Tuning a nanobody against a minor tail protein

The surface covered by this nanobody is a stretch of beta strands with a short loop beside it, a mix of nonpolar side chains, a few polar ones and exposed backbone. It belongs to a minor tail protein from Anaerotruncus colihominis, and the sequence used may be just one domain.

Target sequence: MGFETFTKGMQDANEVLNRNFAAVETQLSSKAGAEPPQKFELPLAEGWTKYQQPYYQRNAFGEVTIWGSVKKDSAIGRGDVITTLPKGFWPPAPFETPAMKFVDGAPTAVMVFVHGNGQISTSATTSTGSAALSFIITYAGQ

Starting nanobody: QVQLVESGGGLVQAGGSLRLSCAASGSTGRILFMGWYRQAPGKQRELVAAIVLGVIIIYADSVKGRFTLSRDNAKNTVYLQMNSLKPEDTAVYYCNVYSSTSYWGQGTQVTVSS

Here is the predicted structure of the unmutated complex.
């Protein structure tokens, strides 16, 4: 904190108080100016289409959010890549998180893997028909 | 360990409305999927509408604009408001809830007469 200090018997304490409050106001104004993030349509790999339009965004604090539902009209293989995010949206380290598979049977939880190179792949498999996957993925961006 | 209570089905004339409800009780835990499927005679069961991962709302193309899914989280209940019903909507409607596994309701018949 860059505030001025008070001393016992100080003259012009009102001036120090006014400067300190002005400094507080300045710091608060800079923090209150954050803009809402722009969302972008998630670029889907070949064979994948939207089921509910998927998006990605990065907010002013560097948090990345990726959400929506996608489908594939052919069999899903383990490790199939759903999308590749552009640079600026990659996670700092790879991780996996739950998603929901549905449509071609009872709804079940599956995993999606977010790779350090911006690819998102799935642990879901299907033997025939189409399936949809829904996901909501959040991480701190680099 | 999860029980589903479905209600609201019945017979209605084309153009009419019905409201289905499905309440989940028991050891639900975190619910990751809550919604409705339907199956007409001789057809495969198809998704109608669902809330997925608590926030993503999905509608089948055949029902968009006519059906509205809503929920009451305090009661672990999902509602399907079905407006402008068509004979093609005739089916058994099944509630599905996923928490640690998938749970199905017994089904409720919806019949839309022409």
């Amino acid at each position: 904190m860059g505030f001025e200090t008070f001393t016992k018997g100080m003259q012009d304490a009102n001036e120090v108080l006014n400067r300190n409050f002005a400094a507080v106001e300045t710091q608060l104004s800079s923090k209150a100016g954050a803009e809402p993030p722009q969302k972008f349509e998630l670029p889907l790999a070949e064979g994948w289409t939207k089921y509910q339009q998927p998006y990605y965004q990065r907010n002013a604090f560097g948090e990345v959010t990726i959400w929506g539902s996608v489908k594939k009209d052919s069999a899903i293989g383990r490790g199939d890549v759903i999308t590749t995010l552009p640079k600026g949206f990659w996670p700092p380290a790879p991780f996996e998180t739950p998603a929901m598979k549905f449509v071609d049977g009872a709804p079940t939880a599956v995993m999606v893997f977010v790779h350090g190179n911006g690819q998102i792949s799935t642990s879901a498999t299907t033997s025939t028909g189409s399936a949809a996957l829904s996901f909501i993925i959040t991480y701190a961006g680099q | 360990q999860v029980q589903l209570v479905e209600s609201g089905g019945g017979l209605v004339q084309a153009g009419g409305s019905l409201r289905l409800s499905c309440a989940a009780s028991g050891s639900t835990g975190r619910i990751l999927f809550m919604g409705w499927y339907r199956q007409a005679p001789g057809k495969q069961r198809e998704l109608v509408a669902a809330i997925v991962l608590g926030v993503i709302i999905i509608y089948a193309d055949s029902v968009k604009g006519r059906f509205t899914l809503s929920r009451d989280n305090a009661k672990n209940t999902v509602y399907l408001q079905m407006n402008s019903l068509k004979p093609e909507d005739t089916a058994v409607y099944y509630c599905n809830v996923y928490s640690s596994t998938s749970y199905w309701g017994q089904g409720t018949q919806v019949t839309v007469s022409s």

Nothing here was measured, and every structure and every effect on binding is a prediction. Numbering runs sequentially along each chain, without an antibody numbering scheme.

At the start, the nanobody's CDR2 lay across the target's strands, touching Tyr51, Gln52, Gly68, Met100, Phe102 and Ser134 to Ile136. CDR1 met the target's Met100, Phe102 and Pro107, while CDR3 and nearby framework residues gathered around the target loop at Ala106 and Pro107. Each step mutated the current lead, the best design so far, and was compared with it.

The first step combined L32A in CDR1 with Y98F in CDR3, and the result was expected to bind about as well as the start. Ala32 still touched the target's Met100. Phe98 kept the ring's contacts with the target's Met100, Pro107, Thr108 and Ala109, but had no hydroxyl to hydrogen-bond to the Ala109 backbone. That bond therefore looked dispensable, unless the two changes offset each other. Neither was kept.

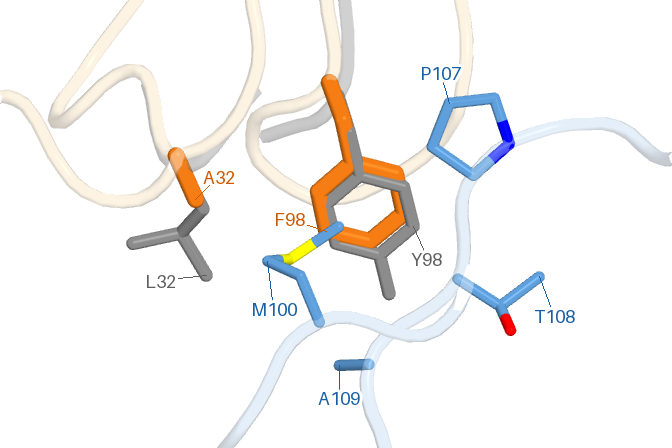
L32A and Y98F near the target's Met100, Pro107, Thr108 and Ala109, with old side chains in gray, new ones in orange and target residues in blue. In every panel, a dashed line is a polar contact in that particular model; the discussion ignores those that don't recur across predictions.

S99V, in CDR3, left predicted binding essentially unchanged. Neither serine nor valine made steady contact with the target, so the added nonpolar surface had nothing to rest against. Ser99 stayed.

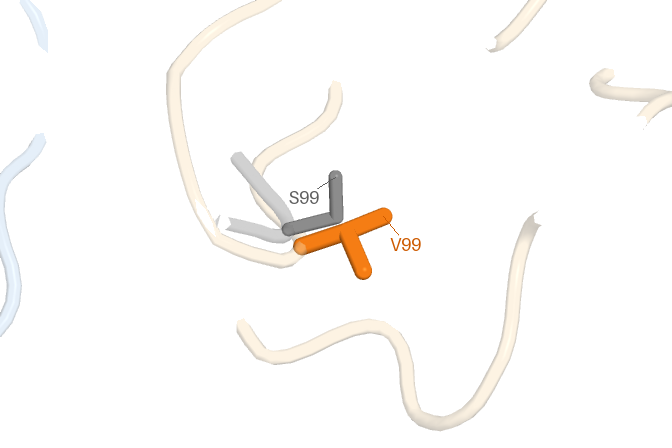
S99V, with no target residue near enough to draw.

With Y98H, the nanobody was expected to be a much weaker binder. Tyrosine had lain against the target's Met100 and Pro107 to Ala109, whereas the histidine variant could not be placed reliably on the target. A smaller, more polar ring probably suited this largely nonpolar patch poorly, and the mutation was dropped.

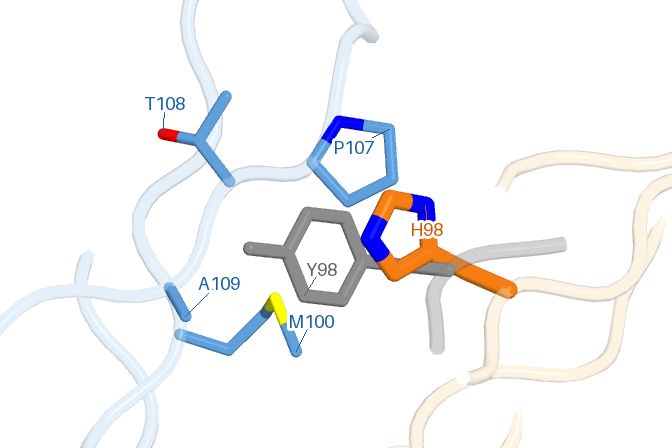
Y98H beside the target's Met100, Pro107, Thr108 and Ala109.

Pairing R30P in CDR1 with T101E in CDR3 made no real difference to expected binding. Neither position held a steady contact before or after, which may explain why removing a positive charge and adding a negative one mattered so little. The starting design remained the current lead.

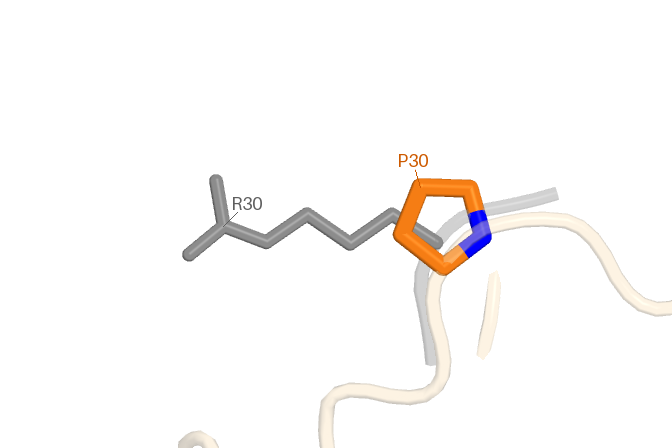
R30P, with no target residue within drawing range.

Next came I56N in CDR2 and S102N in CDR3, giving a design expected to be a stronger binder. Ile56 had rested on the target's Gly68 and Ile136. Asn56 instead hydrogen-bonded to the target's Gln52 and Ser134 and to the backbone of Gly68 and Phe135, a natural role for an amide that both donates and accepts. Ser102 had only grazed the target loop, while Asn102 settled against Pro107 and hydrogen-bonded to its backbone.

A few contacts were lost, including a backbone hydrogen bond from the nanobody's Ile57 to the target's Gln52. This step could not divide the credit between the asparagines, and both went into the current lead.

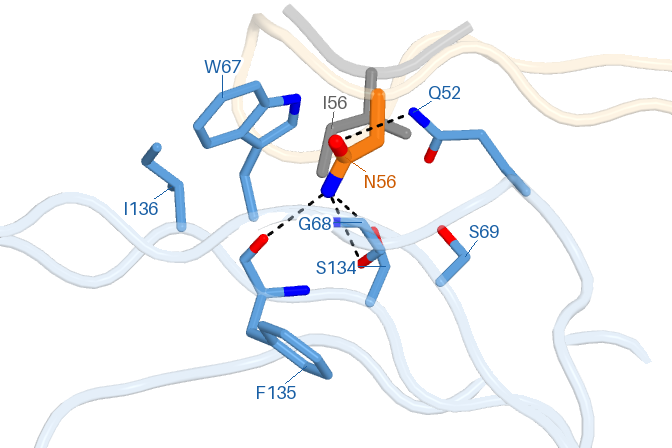
I56N among the target's Gln52, Gly68, Ser134, Phe135 and Ile136.

N56D together with N96Q was expected to give a far weaker binder. No trustworthy bound arrangement emerged, so there were no new contacts to examine. Aspartate carries a negative charge and cannot donate hydrogen bonds as Asn56 could, while glutamine lengthened a CDR3 side chain that had sat against the target's Pro107. Either could have been responsible, and both were discarded.

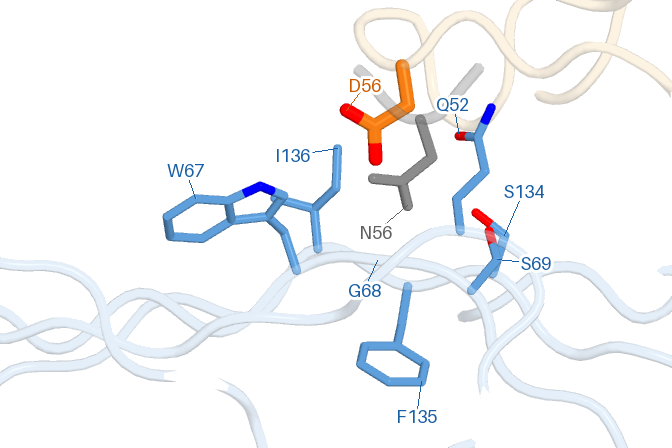
N56D near the target's Gln52, Gly68, Ser134 and Phe135.

The Y98K variant was also expected to be a much weaker binder. In the current lead, Tyr98 covered the target's Met100, Pro107 and Ala109, but with lysine the binding position became uncertain. Alongside the phenylalanine and histidine results, this suggested that the patch favored a broad, mostly nonpolar ring. Tyr98 was retained.

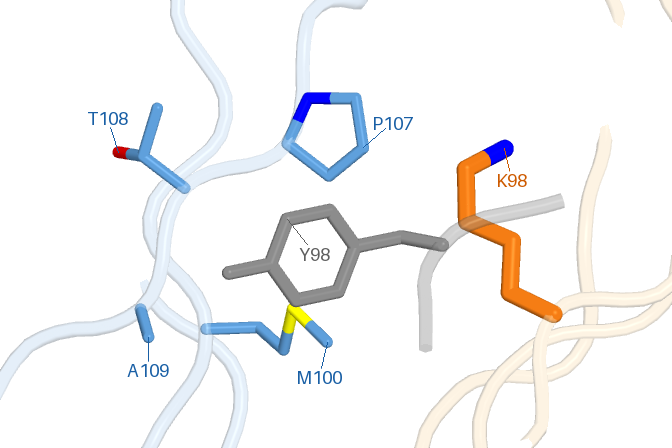
Y98K beside the target's Met100, Pro107, Thr108 and Ala109.

For L32F, predicted binding stayed about level. Despite its size, phenylalanine only brushed the target's Met100, where leucine had made steady contact, and the nanobody's neighboring Phe33 lost touch with that methionine. The extra bulk apparently offered nothing, so Leu32 remained.

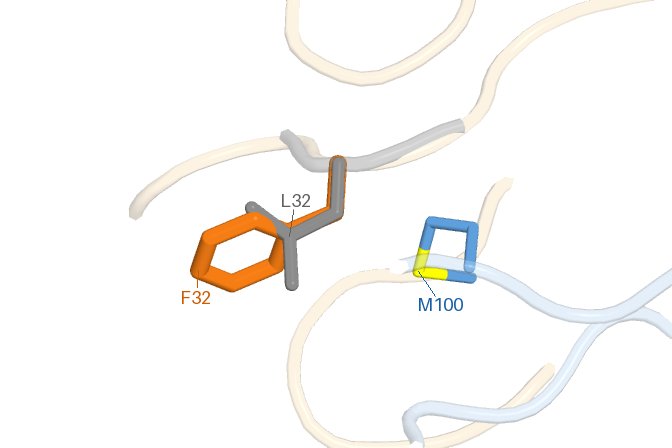
L32F next to the target's Met100.

L53F, in CDR2, produced a nanobody expected to be a stronger binder. Leucine had touched the target's Met100, Phe135 and Ile136. Phenylalanine kept those partners and extended to Ala99 and Ser134, so its flat ring probably covered this mostly nonpolar stretch of strands more fully. This design became the current lead.

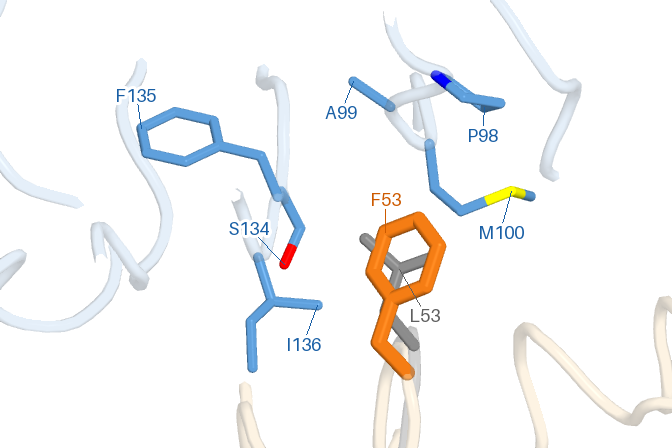
L53F against the target's Ala99, Met100, Ser134, Phe135 and Ile136.

After N102L, the design was expected to be a weaker binder. Leucine touched the target's Ala106 and Pro107 but could not reproduce the asparagine's hydrogen bond to the Pro107 backbone, and the nanobody's Phe33 slipped off the target's Met100. Since the two side chains are similar in size, the polar group was probably what mattered. Asn102 stayed.

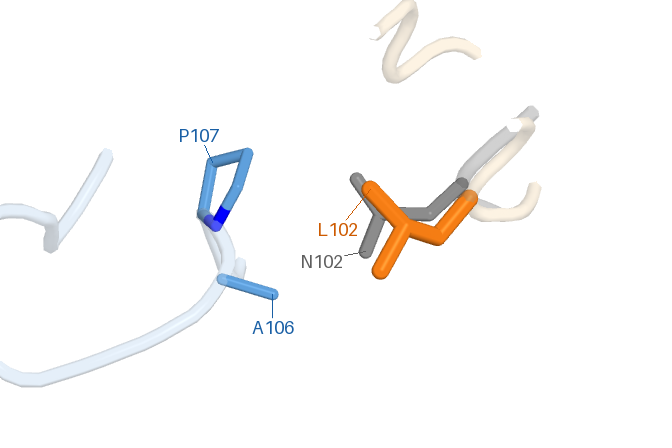
N102L beside the target's Ala106 and Pro107.

L32I was expected to be neither a stronger nor a weaker binder. Isoleucine rested on the target's Met100 much as leucine had. With alanine and phenylalanine also tolerated, this position seemed indifferent to the shape of its nonpolar side chain. The current lead was unchanged.

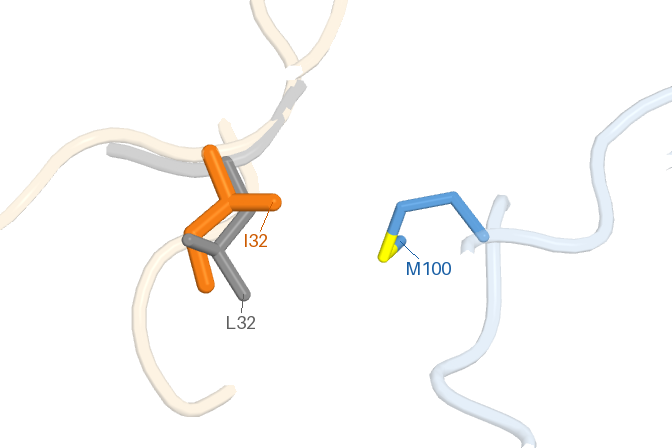
L32I next to the target's Met100.

F53H led to a design expected to be a far weaker binder. Histidine hydrogen-bonded to the backbone of the target's Ser134 and still touched Phe135 and Ile136, but it lost Ala99 and Met100. Hydrogen bonds from the nanobody's Asn56 to the target's Gln52, and from its Tyr59 backbone to the target's Tyr51, also disappeared. The new polar contact seemingly could not make up for the lost nonpolar cover and loosened CDR2, and Phe53 was kept.

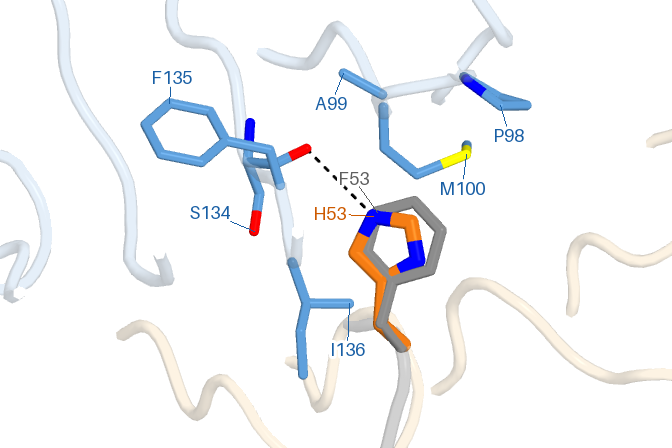
F53H near the target's Ala99, Met100, Ser134, Phe135 and Ile136.

A much weaker binder was also expected from F33I, in CDR1. Isoleucine touched the same target residues as phenylalanine, namely Met100, Phe102 and Pro107, so its own contacts did not explain the drop. Around it, the nanobody's Val52 and Trp104 gained contacts, but its Leu32 left the target's Met100, its Leu47 left Phe102, and its Asn56 lost the bond to Gln52. The ring may have helped seat the whole interface, and it stayed.

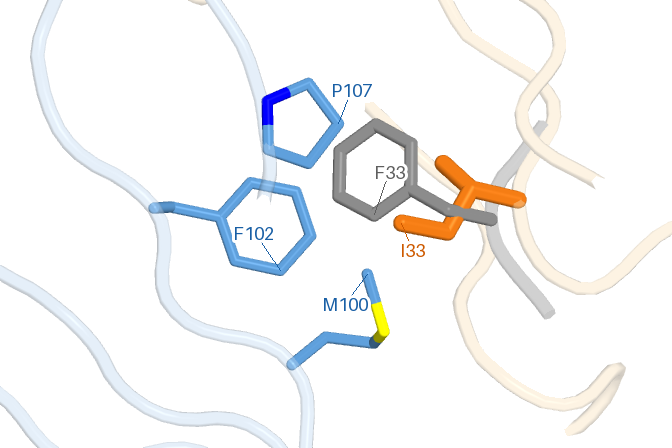
F33I among the target's Met100, Phe102 and Pro107.

N56I restored the starting residue and was expected to give a weaker binder. Isoleucine returned to the target's Gly68 and Ile136, the asparagine's hydrogen bonds vanished, and the nanobody's Phe53 lost the target's Ser134. Because only position 56 changed, this supported a contribution from Asn56 in its own right, and the reversal was not adopted.

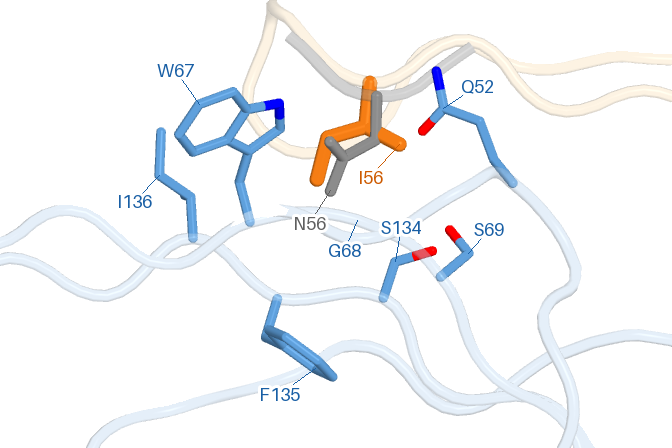
N56I among the target's Gln52, Gly68, Ser134, Phe135 and Ile136.

With N102Y in place, the nanobody was expected to be a far weaker binder. Tyrosine touched only the target's Ala106, giving up both the contact and the hydrogen bond with Pro107. Across the interface, the nanobody's Asn56 and Tyr59 lost their bonds to the target's Gln52 and Tyr51. A large ring here may have shifted the whole nanobody, and Asn102 was retained.

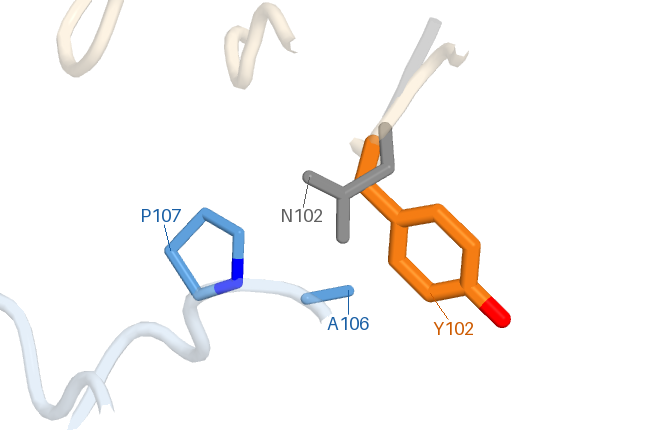
N102Y beside the target's Ala106 and Pro107.

The N56V design was expected to be a weaker binder. Valine touched just the target's Gly68 and, like isoleucine, had no side-chain group for hydrogen bonding. Small gains elsewhere were accompanied by the loss of the nanobody's Phe53 contact with the target's Ser134 and its Tyr59 bond to Tyr51. A smaller nonpolar residue thus seemed no substitute for the amide, which stayed.

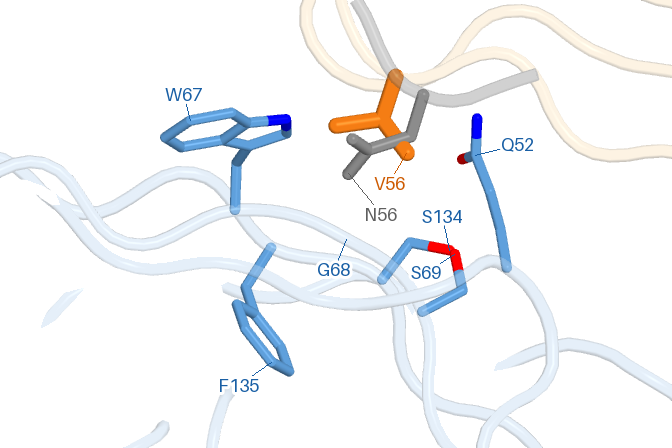
N56V near the target's Gln52, Gly68, Ser134 and Phe135.

Combining F53Y and N56F gave a design expected to be a much weaker binder. Tyr53 kept the phenylalanine's contacts and added a hydrogen bond to the backbone of the target's Met100. Phe56 spread over the target's Gln52, Trp67, Gly68, Ser134 and Ile136, but without the asparagine's hydrogen bonds, and the nanobody's Phe33, Val55 and Tyr98 each lost a partner. Losing the amide probably contributed, although Tyr53 was not tried alone and its share remained unknown. Neither mutation was kept.

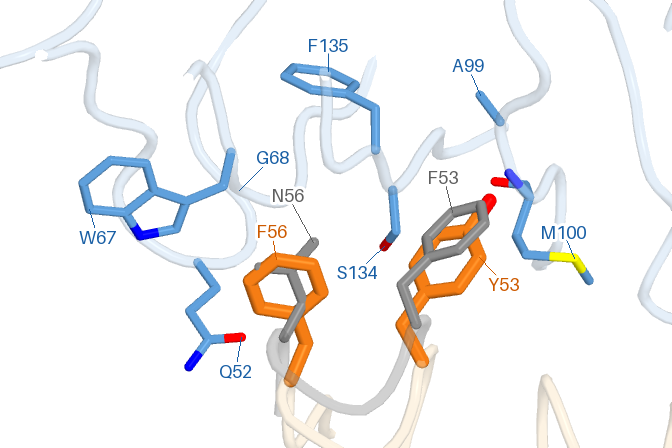
F53Y and N56F near the target's Gln52, Trp67, Gly68, Met100, Ser134 and Phe135.

I58V, in CDR2, was expected to make the nanobody a stronger binder. Valine lay against the target's Tyr51 and Phe102 just as isoleucine had, so the contacts offered no clear explanation. The shorter side chain may simply have fitted more easily against these rings. It joined the current lead.

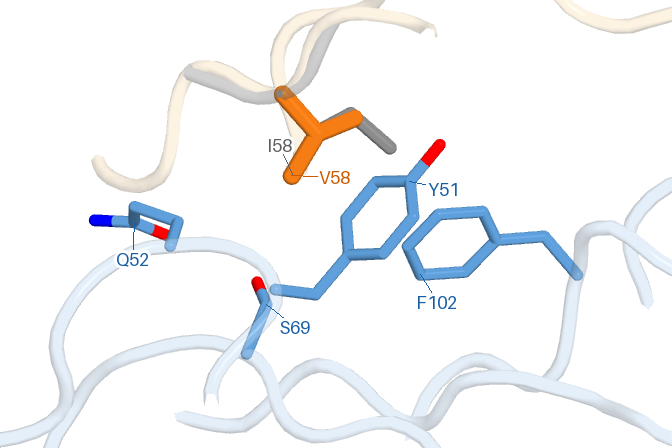
I58V beside the target's Tyr51, Gln52, Ser69 and Phe102.

That design was the best overall. Carrying L53F, I56N, I58V and S102N, it had a confidently modelled interface and was expected to be a much stronger binder than the start.

Final nanobody: QVQLVESGGGLVQAGGSLRLSCAASGSTGRILFMGWYRQAPGKQRELVAAIVFGVNIVYADSVKGRFTLSRDNAKNTVYLQMNSLKPEDTAVYYCNVYSSTNYWGQGTQVTVSS

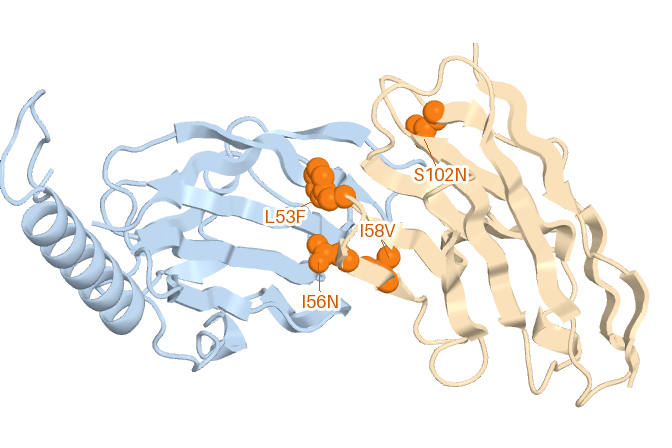
The final complex, with the target in pale blue, the nanobody in pale orange and side chains that differ from the start as orange spheres.

For this target, the predictions favored aromatic rings over the nonpolar surface around its Met100. On the nanobody, that meant Phe33 against the target's Met100, Phe102 and Pro107, Phe53 across Ala99, Met100 and Ser134 to Ile136, and tyrosine, or possibly phenylalanine, at 98 against Met100 and Pro107 to Ala109. They also favored neutral amides where the target offered hydrogen-bond partners, with the nanobody's Asn56 among Gln52, Gly68, Ser134 and Phe135, and its Asn102 at the Pro107 backbone. At nanobody position 58, valine was preferred to isoleucine, while positions 30, 32, 99 and 101 tolerated the changes tried.

The predictions argued against histidine at nanobody positions 53 and 98, lysine at 98, isoleucine at 33, nonpolar residues at 56, and leucine or especially tyrosine at 102. Asp56, Gln96 and Tyr53 appeared only in pairs that fared poorly, so their individual effects remained open.